Target, a bacterial cytoplasmic protein or one domain of it: MNNPDLAKISDLKVDQKNLYREEVITDMKFATIRQLIPVLPDGQRDDRRNILFFGHTQIVTPGGALPLQFEIDAKSLKQAMDLFPEAVKKAFEELVEEMKEAQRRSESRIVVPGTPPGGKIVMP

Starting minibinder: SVIIEFYELQIGGSELVLKELAKKIKETKSPPAKAYWIRQYREELQNYKNYKEALAEQERREAQ

Co-folded model of the target and the binder:
């Protein structure tokens, strides 16, 4: 393909019906919440669409830090913060069940993401 | 080598994350939430490819 990305750039159009203002809120410790606020093309909030919340955290395990991502079923940031611990627990339990299922299937070994125990931050 | 082990660990972790994101894409019914998970999947797929390339380059360097 010769210069296909350049030829296609002029055809790019922003999808003005799916615009969100994305805000990242963190407690600088363990919680990160992405809040997706729907907006109209002029930047005002689109009240017809729901605000979405997604959480991100890491859990320290003997094998290292385990990243978790999940949707939080909330109507406000405060509610998202209140629900965050239970959402983490649910996401962790689901991940553990997926690892157990993979072992039972005898599929190609799936290496659980492992970083050095104890939160080591020195890379090899 | 420690460098190869580092890349192998990152690749294994990325495979797990991709598997979980693929599951979230299948299970999520809300179109905007599904689109969010698809975006996360695309970003992680690029990380995966980058680590695979880095591993191959390091193996070539150490094999002489």
């Amino acid at each position: 393909m010769n210069n296909p990305d350049l030829a296609k750039i002029s055809d790019l159009k922003v999808d003005q019906k799916n615009l969100y203002r994305e805000e990242v809120i963190t407690d600088m410790k363990f919680a990160t919440i992405r809040q997706l606020i729907p907006v109209l093309p002029d930047g005002q909030r689109d009240d017809r669409r729901n605000i979405l919340f997604f959480g991100h955290t890491q859990i320290v395990t003997p094998g290292g830090a385990l990243p978790l991502q999940f949707e939080i079923d909330a109507k406000s940031l405060k509610q998202a913060m209140d629900l965050f611990p239970e959402a983490v627990k649910k996401a962790f339990e689901e991940l553990v069940e997926e690892m157990k299922e993979a072992q039972r299937r005898s599929e190609s070994r799936i290496v659980v993401p492992g970083t050095p125990p104890g939160g080591k931050i020195v890379m090899p | 080598s420690v460098i190869i082990e580092f890349y192998e660990l990152q690749i294994g972790g990325s495979e797990l994350v991709l598997k979980e994101l693929a599951k979230k894409i299948k299970e999520t019914k809300s179109p905007p939430a599904k689109a969010y998970w698809i975006r996360q999947y695309r970003e992680e797929l690029q990380n995966y490819k980058n680590y695979k390339e880095a591993l191959a380059e390091q193996e070539r360097r150490e094999a002489q």

The site spans a helical stretch of the target, including L95 and E98, and strands carrying Y20, R34, F54 and Q69. The binder's first helix lies mainly against the former, its second against the latter. All structures and changes in binding here are predictions, not measurements.

Each trial mutates the reference, the best design so far. Mutations and unqualified residues belong to the binder.

## Trial 1: K23A

Q: K23, in the first helix, forms a salt bridge with target E98. Can alanine stand in?

A: The variant underperforms the starting design in silico, and no reliable pose emerges. Alanine has neither charge nor reach, so the lost bridge is the likely cause.

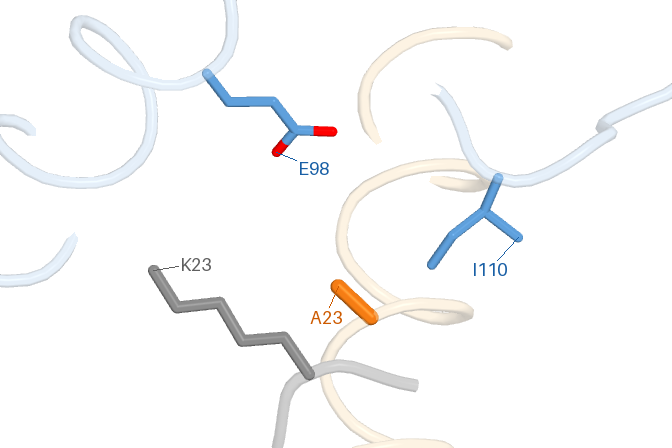
K23A near target E98 and I110, with the old side chain gray, the new one orange and target residues blue. The close-ups each come from a single predicted structure, whose polar contacts are dashed; the discussion ignores those that don't recur across predictions.

## Trial 2: L16I, S30N, A35Q

Q: L16, in the first helix, packs against target L95 and P113. Loop residue S30 and second-helix A35 have no lasting contacts. What do L16I, S30N and A35Q do together?

A: They outperform the start by a wide margin in silico, and all carry forward in the new reference. The pose shifts: Q35 hydrogen-bonds to target N18, N30 grazes target L52, I16 has no stable partner, and K19 leaves target I110. The hydrogen bond may help, but no single mutation can take the credit.

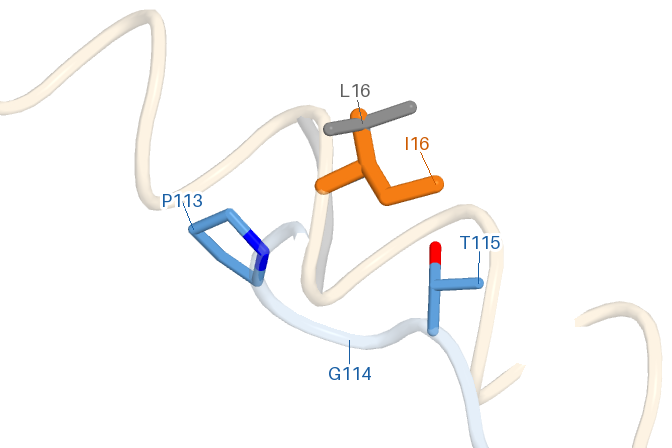
L16I near target P113, G114 and T115, with the old binder laid onto the new pose.

## Trial 3: V17L, L21V, K23F

Q: Along the first helix, V17 rests on target P67, L21 brushes target Q69, and K23 pairs with target E98. How do V17L, L21V and K23F fare?

A: In silico they badly underperform the reference, leaving the pose uncertain. Phenylalanine cannot form the salt bridge, although the two size changes may also contribute.

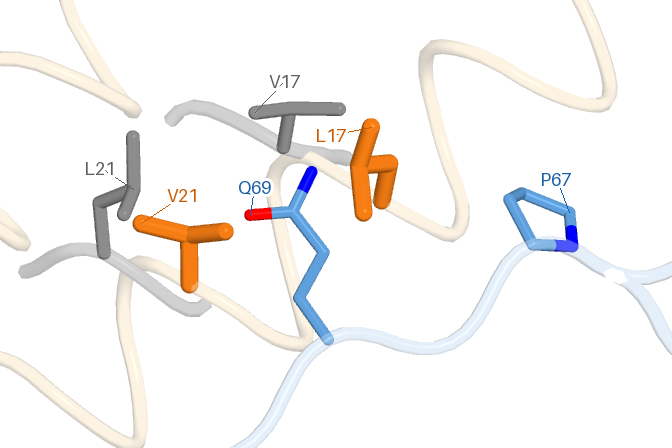
V17L and L21V near target P67 and Q69.

## Trial 4: W37M

Q: W37, in the second helix, covers target F54, Q69, F70 and E71. What follows from W37M?

A: The mutant underperforms heavily in silico and has no dependable pose. Methionine is hydrophobic but slim and flexible, probably a poor substitute for a broad, rigid ring system.

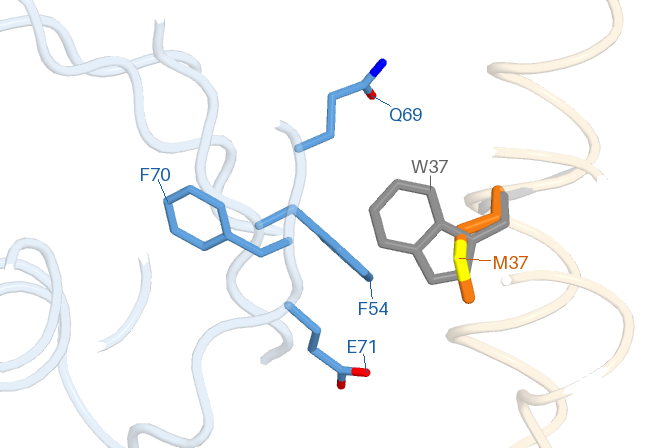
W37M laid onto the reference pose, with target F54, Q69, F70 and E71.

## Trial 5: Y36N

Q: Its neighbor Y36 packs against target R34, L36 and F54 and hydrogen-bonds to target H56. Does Y36N suit this spot?

A: It underperforms by far in silico, with no trustworthy placement. Asparagine can hydrogen-bond, but it likely lacks both the length to reach target H56 and the surface to cover the strands.

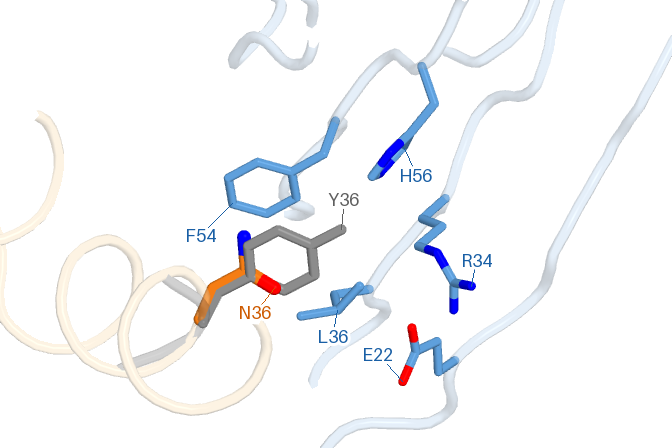
Y36N laid onto the reference pose, with target R34, L36, F54 and H56.

## Trial 6: E8A, N30D, P32A

Q: E8, in the first helix, has no steady partner, N30 skims target L52, and second-helix P32 sits on target Y20 and L52. What about E8A, N30D and P32A?

A: The combination strongly underperforms in silico, and its pose is unresolved. Losing proline's packing is a plausible cause, but the new charge at 30 and the change at 8 cannot be excluded.

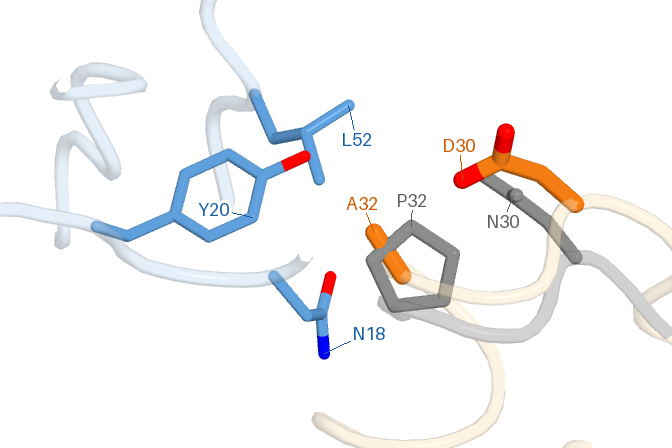
P32A and N30D near target N18, Y20 and L52.

## Trial 7: P32I

Q: What if P32, lying against target Y20 and L52, alone becomes isoleucine?

A: P32I underperforms in silico. In a shifted pose, I32 keeps both partners and adds target N18, so the contacts do not explain the decline. Proline's compact, rigid ring may position the second helix better.

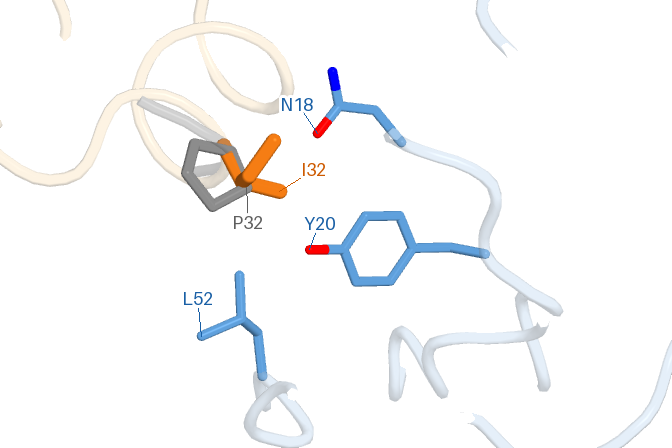
P32I with target N18, Y20 and L52.

## Trial 8: I16V, K19P, L21S

Q: In the first helix, I16 and K19 lack stable contacts, while L21 lightly touches target Q69. How do I16V, K19P and L21S compare?

A: They underperform the reference in silico. V16 grazes target L95, P19 finds no partner, and S21 hydrogen-bonds to target Q69, but the pose shifts and K24 loses its bond to that residue's backbone. Proline within a helix may distort it, though its effect is not isolated.

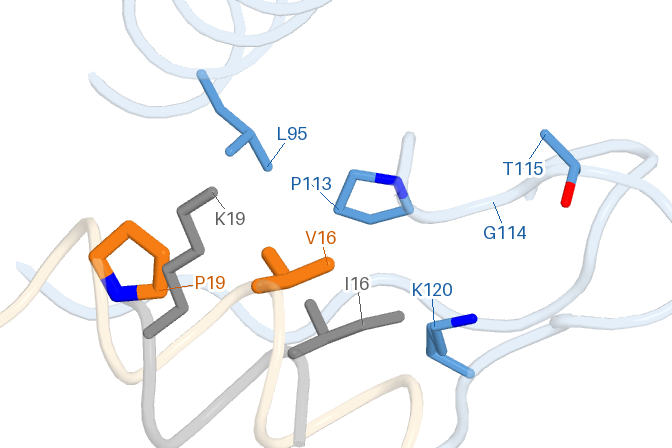
I16V and K19P near target L95, P113, G114 and T115.

## Trial 9: K23E

Q: K23 bridges to target E98. What happens when K23E reverses its charge?

A: The result is severe underperformance in silico, without a credible pose. An attraction has presumably become a repulsion between two carboxylates.

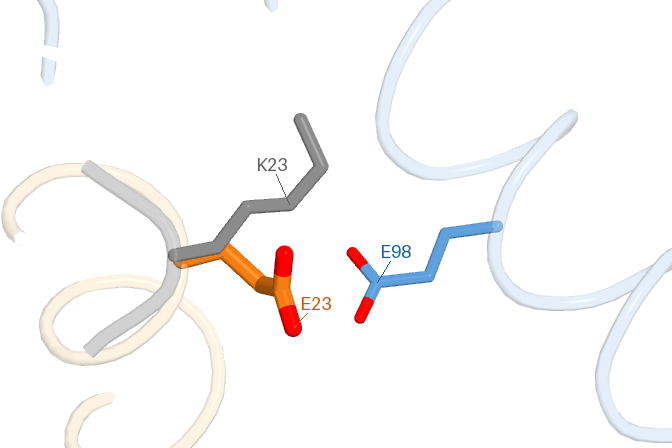
K23E with target E98.

## Trial 10: E8I, K24Q, N30I

Q: E8 has no regular contact, first-helix K24 hydrogen-bonds to the backbone of target Q69, and N30 just reaches target L52. Where do E8I, K24Q and N30I lead?

A: This set greatly underperforms in silico, and no clear pose results. Glutamine can still donate a hydrogen bond but is shorter and uncharged, which may matter near an acidic helix. Either isoleucine could also be responsible.

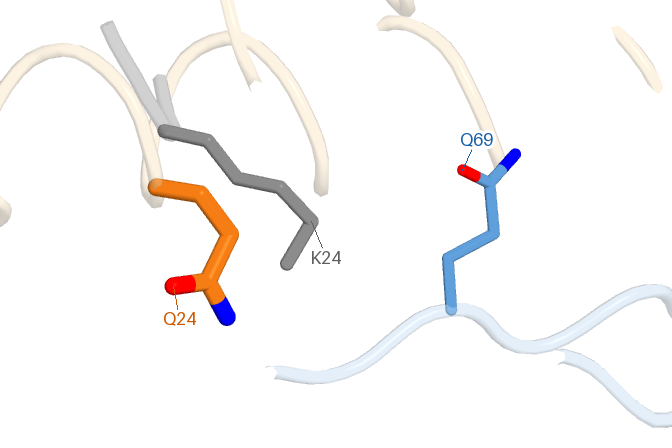
K24Q with target Q69.

## Trial 11: E8F, I16Y, N30H

Q: Neither E8 nor I16 holds a steady contact, and N30 only grazes target L52. What do the rings of E8F, I16Y and N30H bring?

A: The variant roughly matches the reference in silico and is not kept. Y16 packs against target L66, P67 and L95 and hydrogen-bonds to the backbone of that proline. F8 has no partner, H30 still skims target L52, and P32 loses its contact there. Gains and losses may cancel.

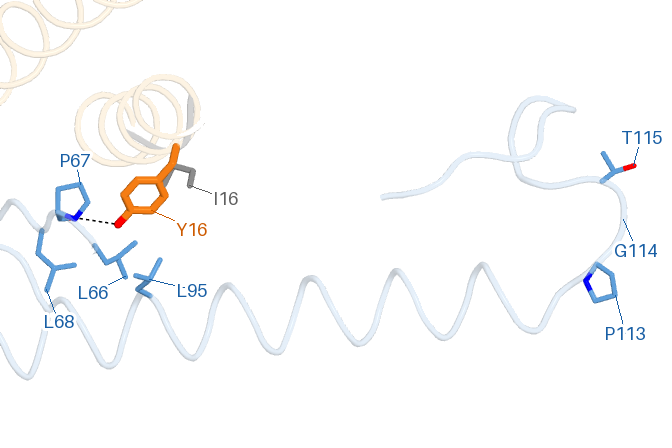
I16Y with target L66, P67, L68 and L95.

## Trial 12: K23H

Q: Can histidine take over from K23 opposite target E98?

A: K23H underperforms sharply in silico, with no well-defined pose. Histidine is shorter and mostly uncharged at neutral pH. Like alanine, phenylalanine and glutamate, it probably cannot supply the long, positive side chain this position favors.

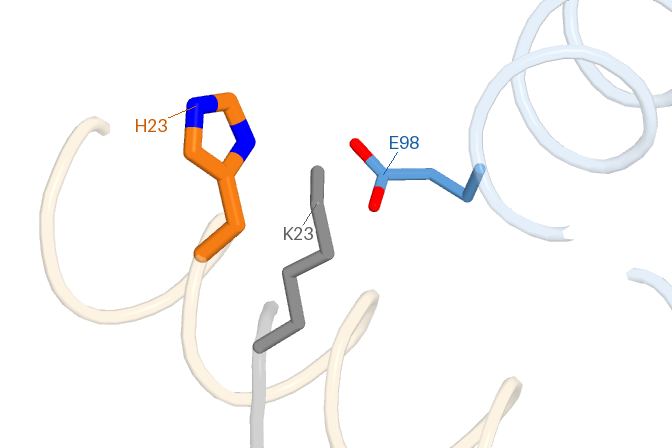
K23H with target E98.

## Trial 13: E8R, G12A, Y36L

Q: First-helix E8 and G12 make no lasting contacts, whereas Y36 engages target R34, L36, F54 and H56. What comes of E8R, G12A and Y36L?

A: In silico the trio underperforms by a large margin and yields no convincing pose. Leucine lacks tyrosine's ring and hydroxyl. Given the Y36N result, it is the leading suspect, though the other mutations may add to the loss.

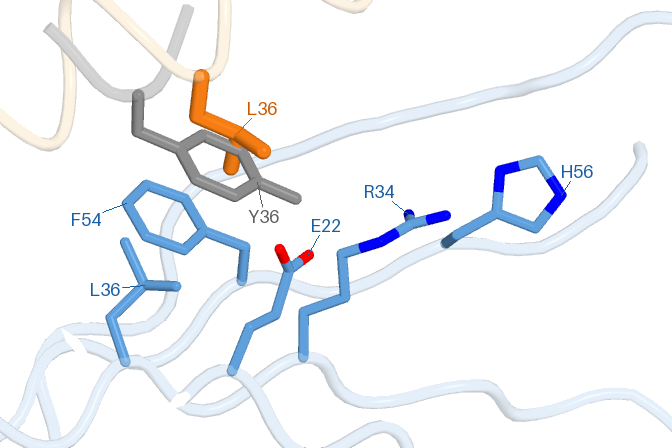
Y36L with target R34, L36, F54 and H56.

## Trial 14: K19R

Q: K19 has no steady target partner in the reference. Does it matter which basic residue sits there?

A: K19R outperforms in silico and joins the reference. The pose shifts, R19 lightly touches target E98, and I16 now packs against target L66. Arginine's longer reach toward the acidic helix may help, but the contact is faint and the gain could come from the repositioning.

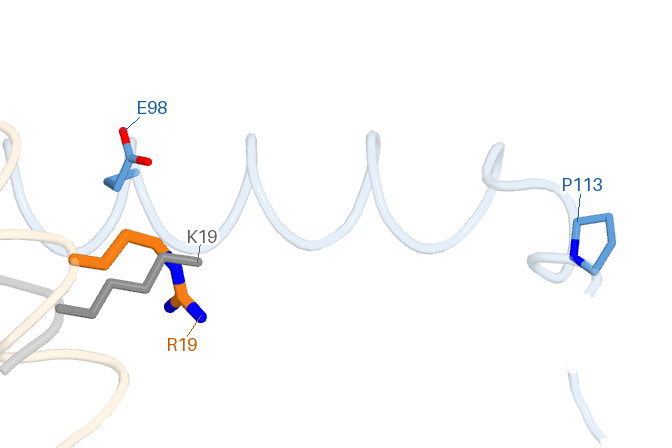
K19R with target E98 and P113.

## Trial 15: A33L

Q: A33, in the second helix, packs against target F54. What does the larger side chain of A33L do?

A: It drastically underperforms in silico. The binder adopts a different pose, in which L33 has no stable contact. The original arrangement probably leaves room only for a small residue.

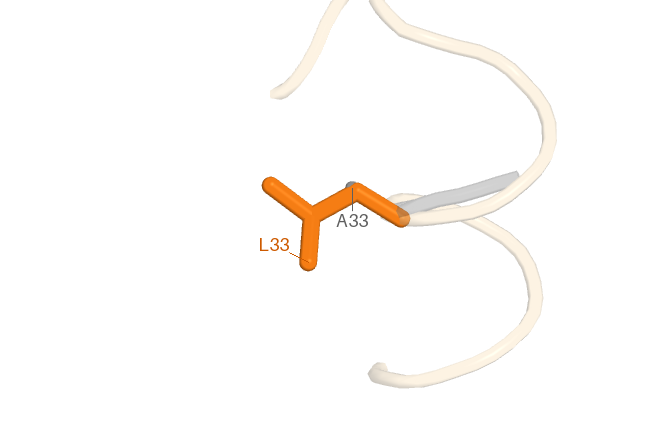
A33L with the old binder laid onto the new pose and no target residue close enough to draw.

## Trial 16: I16G, E20A, K24L

Q: I16 rests on target L66. E20, also in the first helix, packs against target L95 near the like charge of target E98, and K24 bonds to the backbone of target Q69. How do I16G, E20A and K24L perform?

A: Together they underperform steeply in silico. The pose shifts, G16 and A20 hold no contacts, and L24 merely brushes target Q69. Lost packing, the lost hydrogen bond and glycine's tendency to loosen helices may outweigh any relief from repulsion.

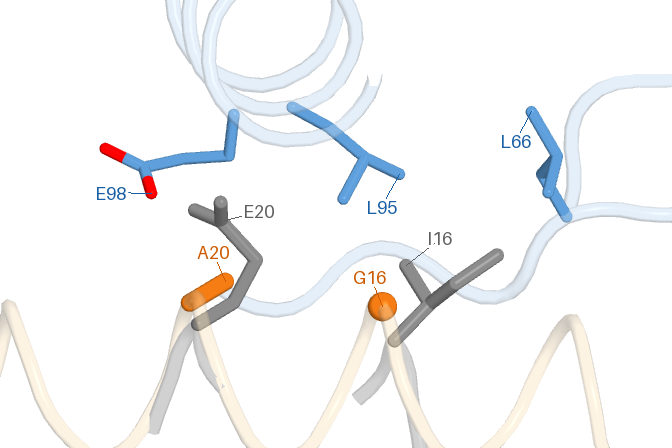
E20A and I16G near target L66, L95 and E98.

## Trial 17: E20D, N30W, W37N

Q: E20 lies against target L95, N30 grazes target L52, and W37 spans target F54, Q69, F70 and E71. What is the effect of E20D, N30W and W37N?

A: The design underperforms in silico and takes a different pose, where none of the new residues has a lasting contact. Losing tryptophan at 37 is a likely contributor, as with W37M. The contacts do not explain why this drop is milder.

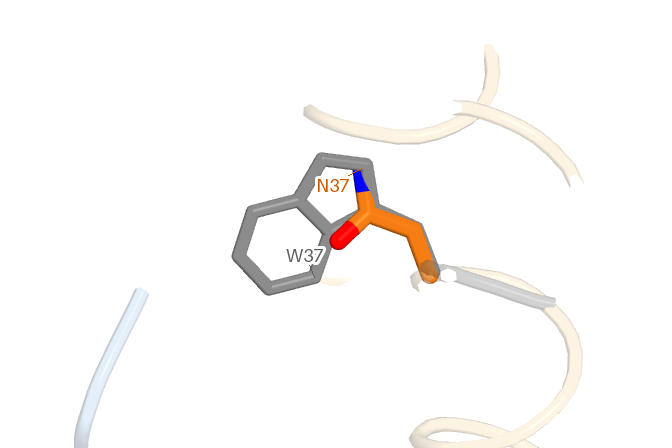
W37N with the old binder laid onto the new pose and no target residue near enough to draw.

## Trial 18: E20L

Q: E20 touches target L95 with its charge close to target E98. What does E20L change?

A: It far outperforms the reference in silico and replaces it. L20 packs against target E94, L95 and E98. K24 gains a salt bridge to target E94, I16 moves from target L66 to E98, and R19 nears the like charge of target R105. Leucine probably removes a repulsion while supplying nonpolar bulk, a combination that neither alanine nor aspartate offers.

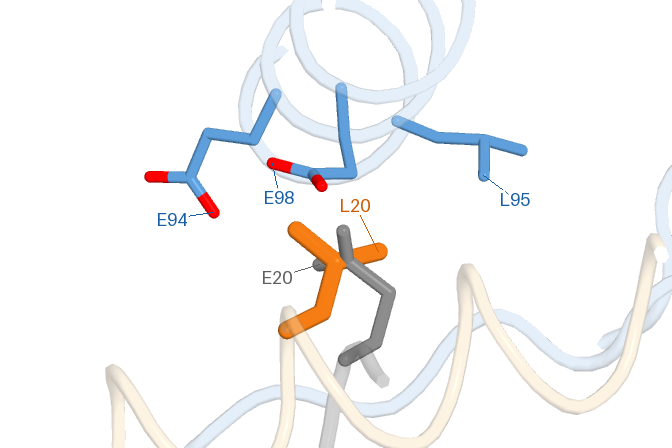
E20L with target E94, L95 and E98.

## The resulting design

The best design overall: SVIIEFYELQIGGSEIVLRLLAKKIKETKNPPAKQYWIRQYREELQNYKNYKEALAEQERREAQ

It carries L16I, K19R, E20L, S30N and A35Q, far outperforms the start in silico, and has a confidently predicted interface.

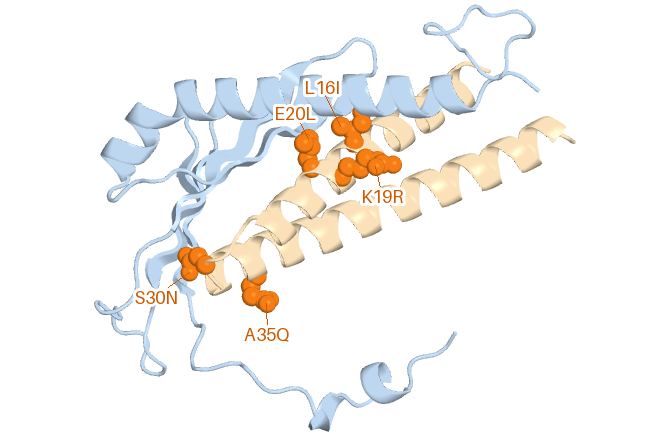
The final complex, with the target pale blue, the binder pale orange and side chains that differ from the start as orange spheres.

## What this target wants

Against the target's acidic helix, the predictions favor leucine at binder position 20, flanked by long, positive side chains. In the final model, K23 bridges to target E98 and E101, R19 to target E98, and K24 to target E94, although K24 is never tested alone.

On the strands, they favor large aromatics: Y36 on target R34, L36, F54 and H56, and W37 on target F54 and Q69 through E71. Compact residues fit beside them, with P32 on target Y20 and L52 and alanine at 33. Position 16 appears more tolerant.

The predictions argue against acidic residues at 20 or 23, loss of the positive charge at 23, smaller side chains at 36 or 37, and extra bulk at 32 or 33.